# Reshaping an antibody against an ArsR-type helix-turn-helix protein

The antibody Fv in this tutorial covers a mostly helical surface on an HTH arsR-type domain-containing protein from Micrococcales. Its heavy chain lies along a helix rich in polar and charged side chains, while its light chain covers the loop leading into that helix and a small hydrophobic patch near the N-terminus.

Target sequence, which may be one domain of the protein: MVFGANPLRGAIIRLLALNPEGMTSGAIQRELNTTYQTVFRHLQEMESTGIVTSDAGEKRQGQRVIYVLDSSALRAALHGYEAYLLGG

Starting antibody: VH: QVQLQQSGPEVVKPGASVKMSCKASGYTFTKYFIHWVRQKPGQGLDWIGYIWPRNGYTDYDEKFKGKATLTSDTSTSTAYMELSSLRSEDTAVYYCARDISPDPDLIFIAYWGQGTLVTVSS VL: DIVMTQSPDSLAVSLGERVTMNCKSSQSLYVAILQKNYLAWYQQKPGQSPKLLIYWASTRASGVPDRFSGSGSGTDFTLTISSVQAEDVAVYYCQQLYSLYTFGGGTKLEIK

Predicted structure:
Amino acid sequence: MVFGANPLRGAIIRLLALNPEGMTSGAIQRELNTTYQTVFRHLQEMESTGIVTSDAGEKRQGQRVIYVLDSSALRAALHGYEAYLLGG
Amino acid sequence: QVQLQQSGPEVVKPGASVKMSCKASGYTFTKYFIHWVRQKPGQGLDWIGYIWPRNGYTDYDEKFKGKATLTSDTSTSTAYMELSSLRSEDTAVYYCARDISPDPDLIFIAYWGQGTLVTVSS
Amino acid sequence: DIVMTQSPDSLAVSLGERVTMNCKSSQSLYVAILQKNYLAWYQQKPGQSPKLLIYWASTRASGVPDRFSGSGSGTDFTLTISSVQAEDVAVYYCQQLYSLYTFGGGTKLEIK
């Protein structure tokens, strides 16, 4: 299916869906065998749109941040995108 | 037009600290990482670290941890690097540089400042 | 840590010659899910800041002349200048971006 999906972002979302207690960005980077910086940037964008949440605001400097998929937020975004694509 | 204007040359004594600036214009400062790169006289390029001005996140090459401190001021669109405990081997040109694009996959460095020469001499 | 090794250290060629220079990384820079190599090439002319030439190993940056091309994958990469011009006198650096950032030692290009 070709509609502009980003393959790395999709892989990050799928990995977080399979790990509902969350993961660190380093763990995601190692699991996907990709660059740390790209994982971090994708996570930041997804957090800004609410698809991913984290405990960054609860952490002190040096503590590792845990990222968690909000599957309800993801489903809402996908439904809205489907509606947009179909003329809605 | 993207522009990174760096502060002027510094001559300092061993043991001193220096803080240099990198003023950004022509783009949205908080959307892009700012990198810092060292080039010793007649030598190659050493990546120092980067800062994300949106939230102040930094990361460093291991050999610069404790040596370099990266900060930014979003109200003035300016990134800063402070180098501490300077020694003669820290004499170099220091560049700031910006990523090519806000696309998360495009982490390549594309826009460079003119460099700041720091000379450490007794 | 990823070690980047460039060869040769320097070369001198005549105007119009084809030039190749090599960059080797100690680890693969290929990201399979993106089908991309996180390898860049930079040009630094005397007295100037570095300039991005190539990203993703083979994509020319905006404004870079067609005579510059990048190739290779994984651990072995090549920068080619198809017909060297006088303004190409520079040091050329490769850079890995897979694990933080590491530059190679550079290849100095001179005109005979």

Antibody residues carry the prefix H: (heavy) or L: (light), so unprefixed residues such as R41, H42 and L8 belong to the target. Numbering runs sequentially along each chain and follows no antibody scheme. All structures and outcomes here are computed predictions, plausible but untested by experiment.

Each step makes one or more replacements in the current lead, the best design so far, and is judged against it.

## Step 1: H:F33Y and H:I107Y

H:F33, in CDR-H1, rests against R41, and H:I107, in CDR-H3, touches Q37, T38 and R41. With tyrosine at both positions, the modelled interaction gets stronger, and this variant becomes the current lead.

H:Y33 stays against R41. H:Y107 still touches Q37 and R41 but exchanges the T38 contact for a hydrogen bond to T35, while L:Y98 loses its hold on N33 and T34. Tyrosine probably suits this polar surface by combining a flat ring with a hydroxyl, though this step cannot divide the credit between the replacements.

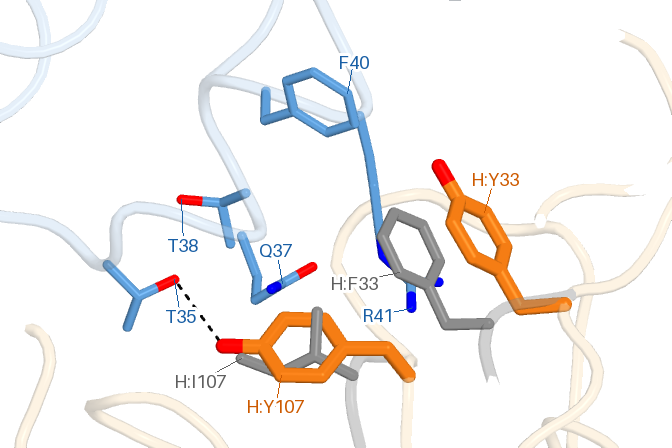
H:I107Y and H:F33Y near T35, Q37, T38 and R41, with old side chains in gray, new ones in orange and target residues in blue. Here and below, any dashes link polar atoms that lie close in one sampled model; the text follows the consensus of the predictions, so the two can differ.

## Step 2: H:Y107T

Threonine takes the place of H:Y107, which bonds to T35 and lies against Q37 and R41. Predicted binding is weaker, so the tyrosine stays.

H:T107 touches only R41, and the return of the hydrogen bond between L:Y98 and N33 does not compensate. Threonine has a hydroxyl too, but it seems too short to reach T35 or cover Q37.

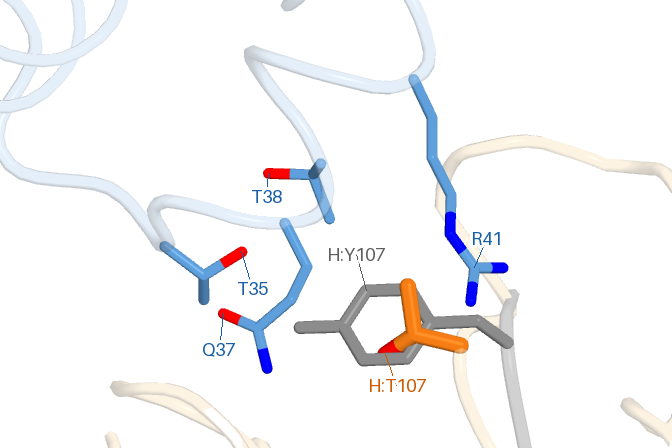
H:Y107T beside T35, Q37, T38 and R41.

## Step 3: H:Y57S and H:D105Y

H:Y57, in CDR-H2, leans on F40, while H:D105, in CDR-H3, hydrogen-bonds to N6 and H42. The modelled interaction gets far weaker, and the pair is discarded.

The model cannot place this variant reliably. Serine probably gives up the aromatic contact with F40, and a bulky tyrosine is unlikely to reproduce the bonds of a compact carboxylate. Either loss could be responsible.

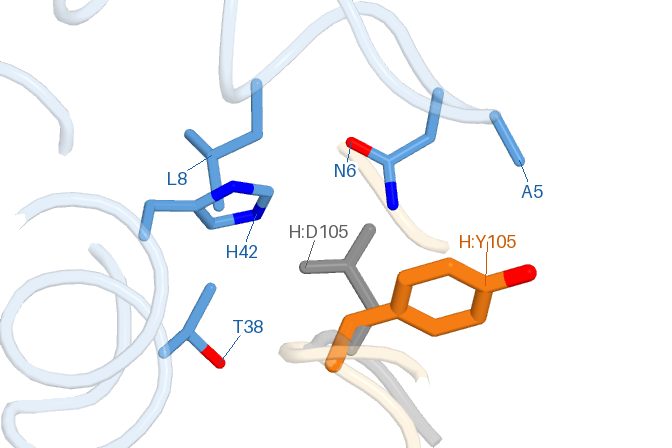
H:D105Y among N6, L8, T38 and H42.

## Step 4: H:Y57W and L:Y38R

Here H:Y57, the partner of F40, grows to tryptophan, and L:Y38, which touches T35 from CDR-L1, becomes arginine. Predicted binding is much weaker, leaving the current lead unchanged.

The binding geometry is too uncertain to show new contacts. The larger ring may crowd F40, or the added positive charge may be unwelcome on a face that already presents R41.

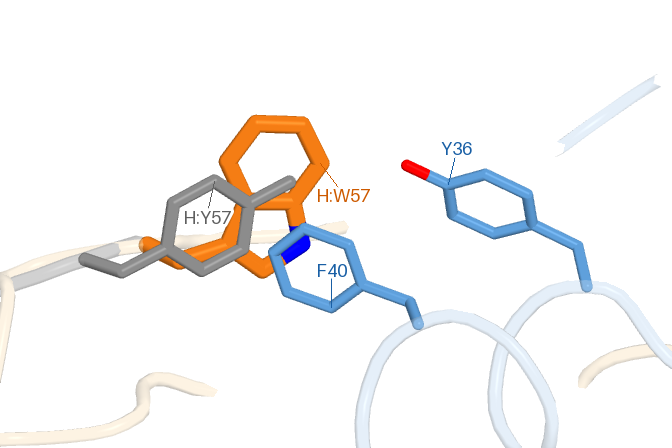
H:Y57W next to Y36 and F40.

## Step 5: L:V31Q

L:V31, a small CDR-L1 residue, sits against T34. Changing it to glutamine makes the modelled interaction far weaker, and valine is retained.

L:Q31 forms a hydrogen bond to T34, but nearby L:L34 loses contact with L8. The longer polar side chain may disturb how the loop meets the hydrophobic patch. A new hydrogen bond need not be a net gain, since its partners must first give up bonds to water.

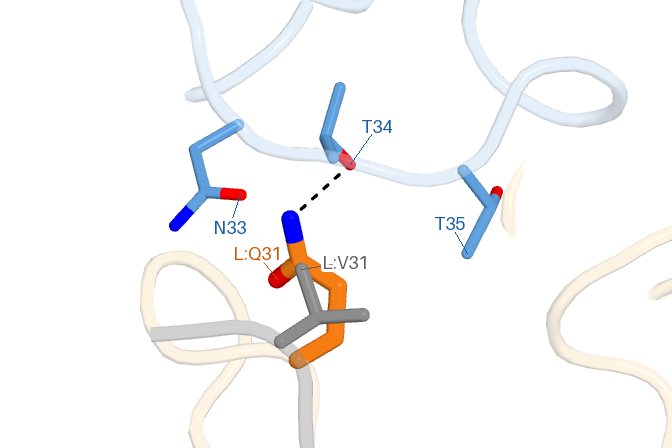
L:V31Q alongside N33, T34 and T35.

## Step 6: H:P104K

H:P104, in CDR-H3, nestles against R41 and H42. With lysine there, predicted binding is far weaker, so the current lead keeps its proline.

No dependable arrangement of the complex emerges. Proline restricts the backbone and may hold the loop in a shape that fits the helix. Lysine would release that restraint and bring a positive charge close to R41.

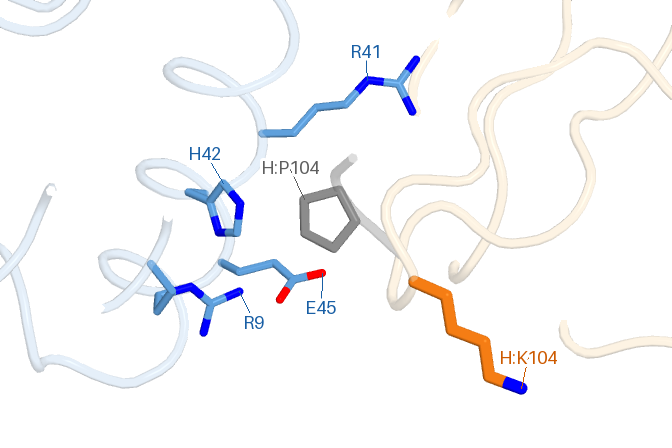
H:P104K, laid onto the earlier design's pose, with R9, R41, H42 and E45.

## Step 7: H:D99Q and H:P104Y

Glutamine replaces H:D99, the CDR-H3 salt-bridge partner of R41, and tyrosine replaces H:P104 beside R41 and H42. The modelled interaction gets much weaker, and neither is kept.

The variant's position on the target is uncertain. Neutral glutamine cannot form a salt bridge, and tyrosine lacks proline's compact rigidity. Since replacing the proline alone is already costly in step 6, the value of the salt bridge remains unresolved.

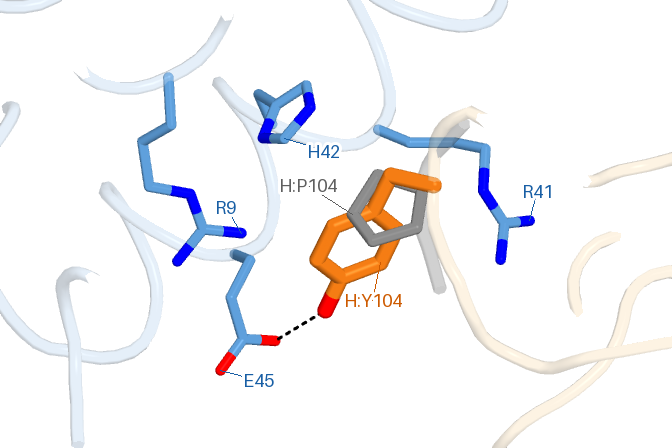
H:P104Y near R9, R41, H42 and E45.

## Step 8: H:Y33D and H:R54T

H:Y33 lies against R41, and H:R54, in CDR-H2, hydrogen-bonds to S48. After both are replaced, predicted binding is about the same, and the current lead stands.

H:D33 makes a salt bridge with R41, which also gains backbone hydrogen bonds from H:S101 and H:D103. H:T54 has no lasting contact with the target. Gains around R41 may offset the loss at S48, or both replacements may matter little.

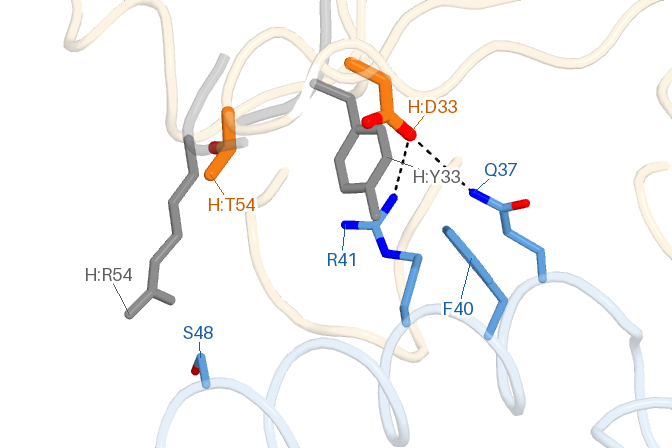
H:Y33D and H:R54T with Q37, F40, R41 and S48.

## Step 9: H:Y107F

This replacement removes only the hydroxyl of H:Y107, the residue that bonds to T35 and covers Q37 and R41. The result is a weaker modelled interaction, so tyrosine remains.

H:F107 touches Q37, T38 and R41 but cannot bond to T35. Together with step 2, this suggests that the position needs both a hydroxyl and a side chain long enough to deliver it.

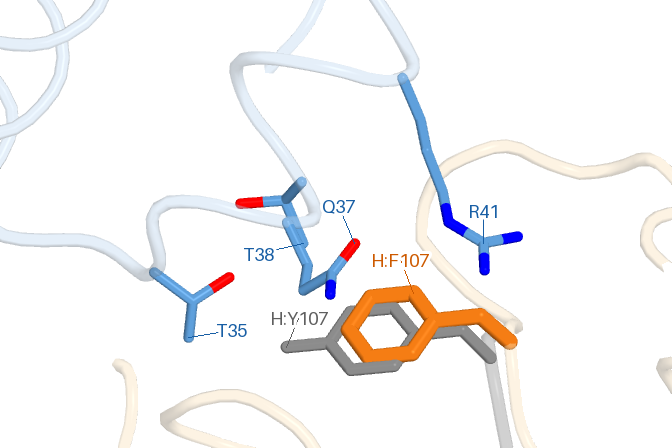
H:Y107F beside T35, Q37, T38 and R41.

## Step 10: H:P104V and L:Y101M

H:P104 contacts R41 and H42, and L:Y101, in CDR-L3, hydrogen-bonds to R41. Valine and methionine in their places leave predicted binding far weaker, and both are dropped.

The model offers no trustworthy view of the new contacts. Valine is close to proline in size but lacks its backbone ring, while methionine has no hydroxyl to offer R41. Either or both may account for the decline.

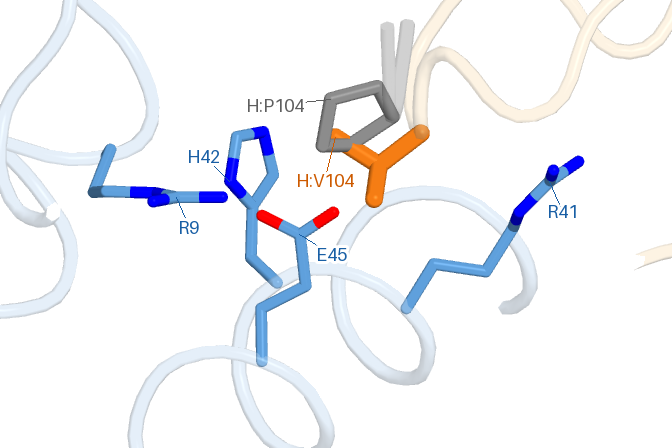
H:P104V facing R9, R41, H42 and E45.

## Step 11: L:L34Y

L:L34, in CDR-L1, makes a hydrophobic contact with L8. When it becomes tyrosine, the modelled interaction gets weaker, and leucine is kept.

L:Y34 only grazes N6 and L8, although H:R54 gains some packing against S48. A branched aliphatic side chain probably meshes with L8 better than a long, flat ring does.

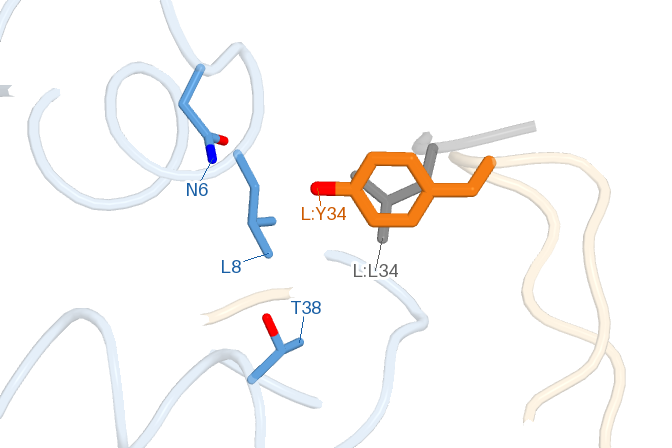
L:L34Y near N6, L8 and T38.

## Step 12: H:R54H and L:V31T

H:R54 bonds to S48, and L:V31 touches T34. Predicted binding is weaker with histidine and threonine, so the current lead carries on without them.

H:H54 rests against S48 without the hydrogen bond, and L:T31 still meets T34. The cost may come from the lost bond, from putting a hydroxyl where valine has a methyl group, or from both.

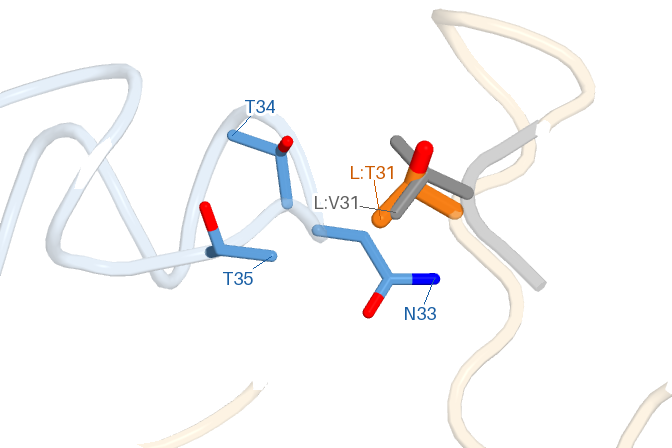
L:V31T next to N33, T34 and T35.

## Step 13: L:Y98W

L:Y98, in CDR-L3, touches only T35 in the current lead. Tryptophan makes the modelled interaction stronger and is carried forward.

L:W98 spans T34 as well as T35. Its broader ring system probably covers this target loop more fully, recovering the T34 contact lost in step 1.

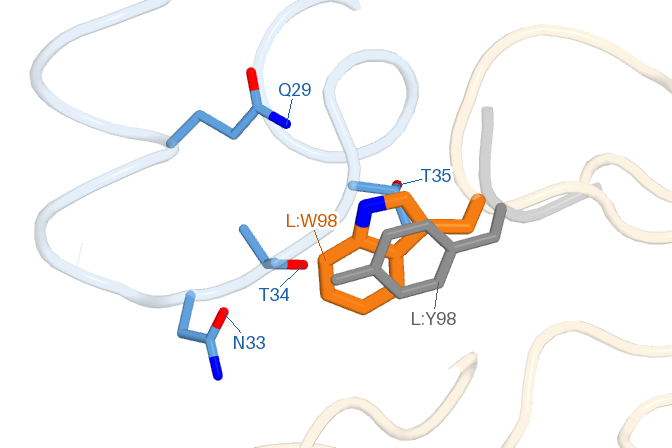
L:Y98W with Q29, N33, T34 and T35.

## Step 14: H:Y107I and L:W98F

H:Y107, bonded to T35 and touching Q37 and R41, returns to isoleucine, while L:W98, over T34 and T35, shrinks to phenylalanine. Weaker predicted binding follows, and neither replacement is adopted.

H:I107 contacts Q37, T38 and R41 without the T35 bond, and L:F98 still reaches T34 and T35. Q37 loses its hydrogen bond and packing with H:Y50, instead bonding to the L:L100 backbone and touching L:Y101. The missing hydroxyl is a likely cause, consistent with step 9, though the smaller ring at L:98 may contribute.

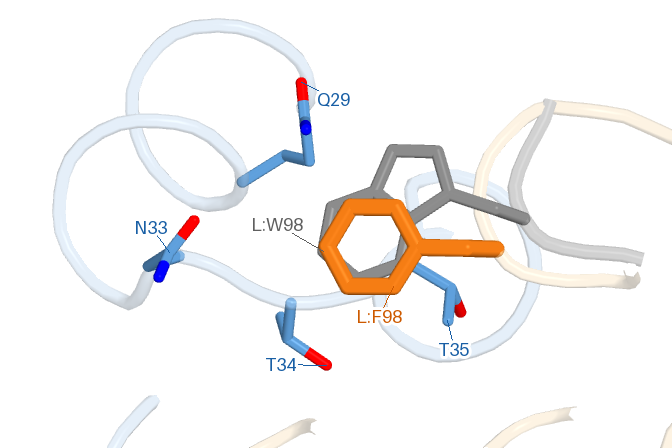
L:W98F alongside Q29, N33, T34 and T35.

## Step 15: H:Y50F and H:P104F

H:Y50, in CDR-H2, touches and hydrogen-bonds to Q37, and H:P104 now contacts R41, H42 and E45. With phenylalanine at both sites, the modelled interaction gets far weaker, and the variant is set aside.

How it would sit on the target is unclear. Phenylalanine cannot keep the Q37 bond, but the result also matches every other variant lacking H:P104, pointing again to loop shape or fit.

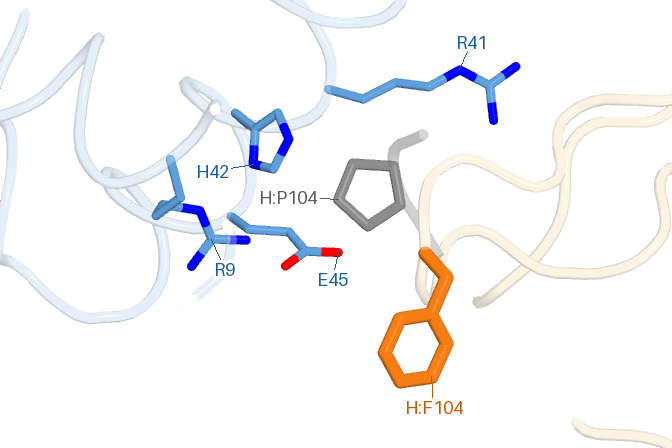
H:P104F, superimposed on the earlier design's pose, with R9, R41, H42 and E45.

## Step 16: H:W52Y and H:D59L

In CDR-H2, H:W52 lies against Q44, while H:D59 has no consistent target contact. Predicted binding is stronger with tyrosine and leucine, and the variant becomes the current lead.

H:Y52 only brushes Q44, and H:L59 makes glancing contact with Y36 and Q37. These contacts do not explain the gain. Removing a charge near the interface might help, but neither replacement is tested alone.

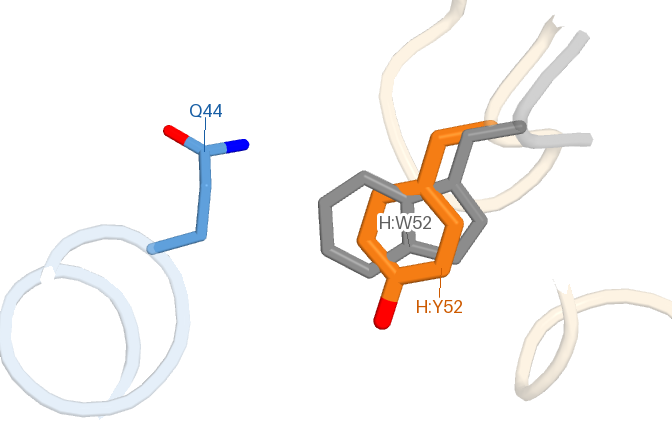
H:W52Y beside Q44.

## The resulting design

The best design overall comes from step 16 and carries H:F33Y, H:W52Y, H:D59L, H:I107Y and L:Y98W. Its predicted binding is far stronger than that of the starting antibody, and its interface is modelled with moderate confidence.

Final antibody: VH: QVQLQQSGPEVVKPGASVKMSCKASGYTFTKYYIHWVRQKPGQGLDWIGYIYPRNGYTLYDEKFKGKATLTSDTSTSTAYMELSSLRSEDTAVYYCARDISPDPDLYFIAYWGQGTLVTVSS VL: DIVMTQSPDSLAVSLGERVTMNCKSSQSLYVAILQKNYLAWYQQKPGQSPKLLIYWASTRASGVPDRFSGSGSGTDFTLTISSVQAEDVAVYYCQQLWSLYTFGGGTKLEIK

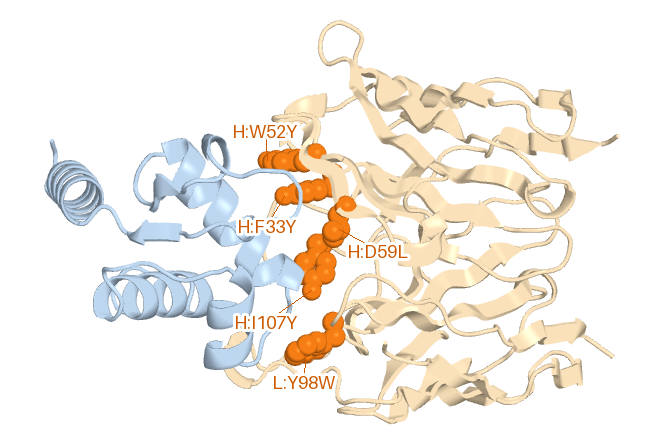
The whole final complex, with the target in pale blue, the antibody in pale orange and side chains that differ from the start as orange spheres.

## What this target wants from a binder

The predictions favor a binder that surrounds R41, here with the carboxylate of H:D99, the hydroxyl of L:Y101 and the rings of H:Y33, H:P104 and H:Y107. The clearest preferences are proline at H:104 and tyrosine at H:107, whose hydroxyl reaches T35. H:33 appears more tolerant, accepting aspartate when paired with H:R54T.

On the light chain, the predictions favor broad tryptophan at L:98 over T34 and T35, small nonpolar valine at L:31, and leucine at L:34 against L8. Further contacts join H:Y50 to Q37, H:Y57 to Y36 and F40, H:D105 to N6 and H42, and L:Y38 to T35 and T38. Like H:D99 and L:Y101, these are replaced only in pairs, so their individual importance is uncertain.

The predictions argue against replacing H:P104, shortening H:Y107 or removing its hydroxyl, and putting larger, more polar side chains at L:31 or L:34, even when a new hydrogen bond is on offer.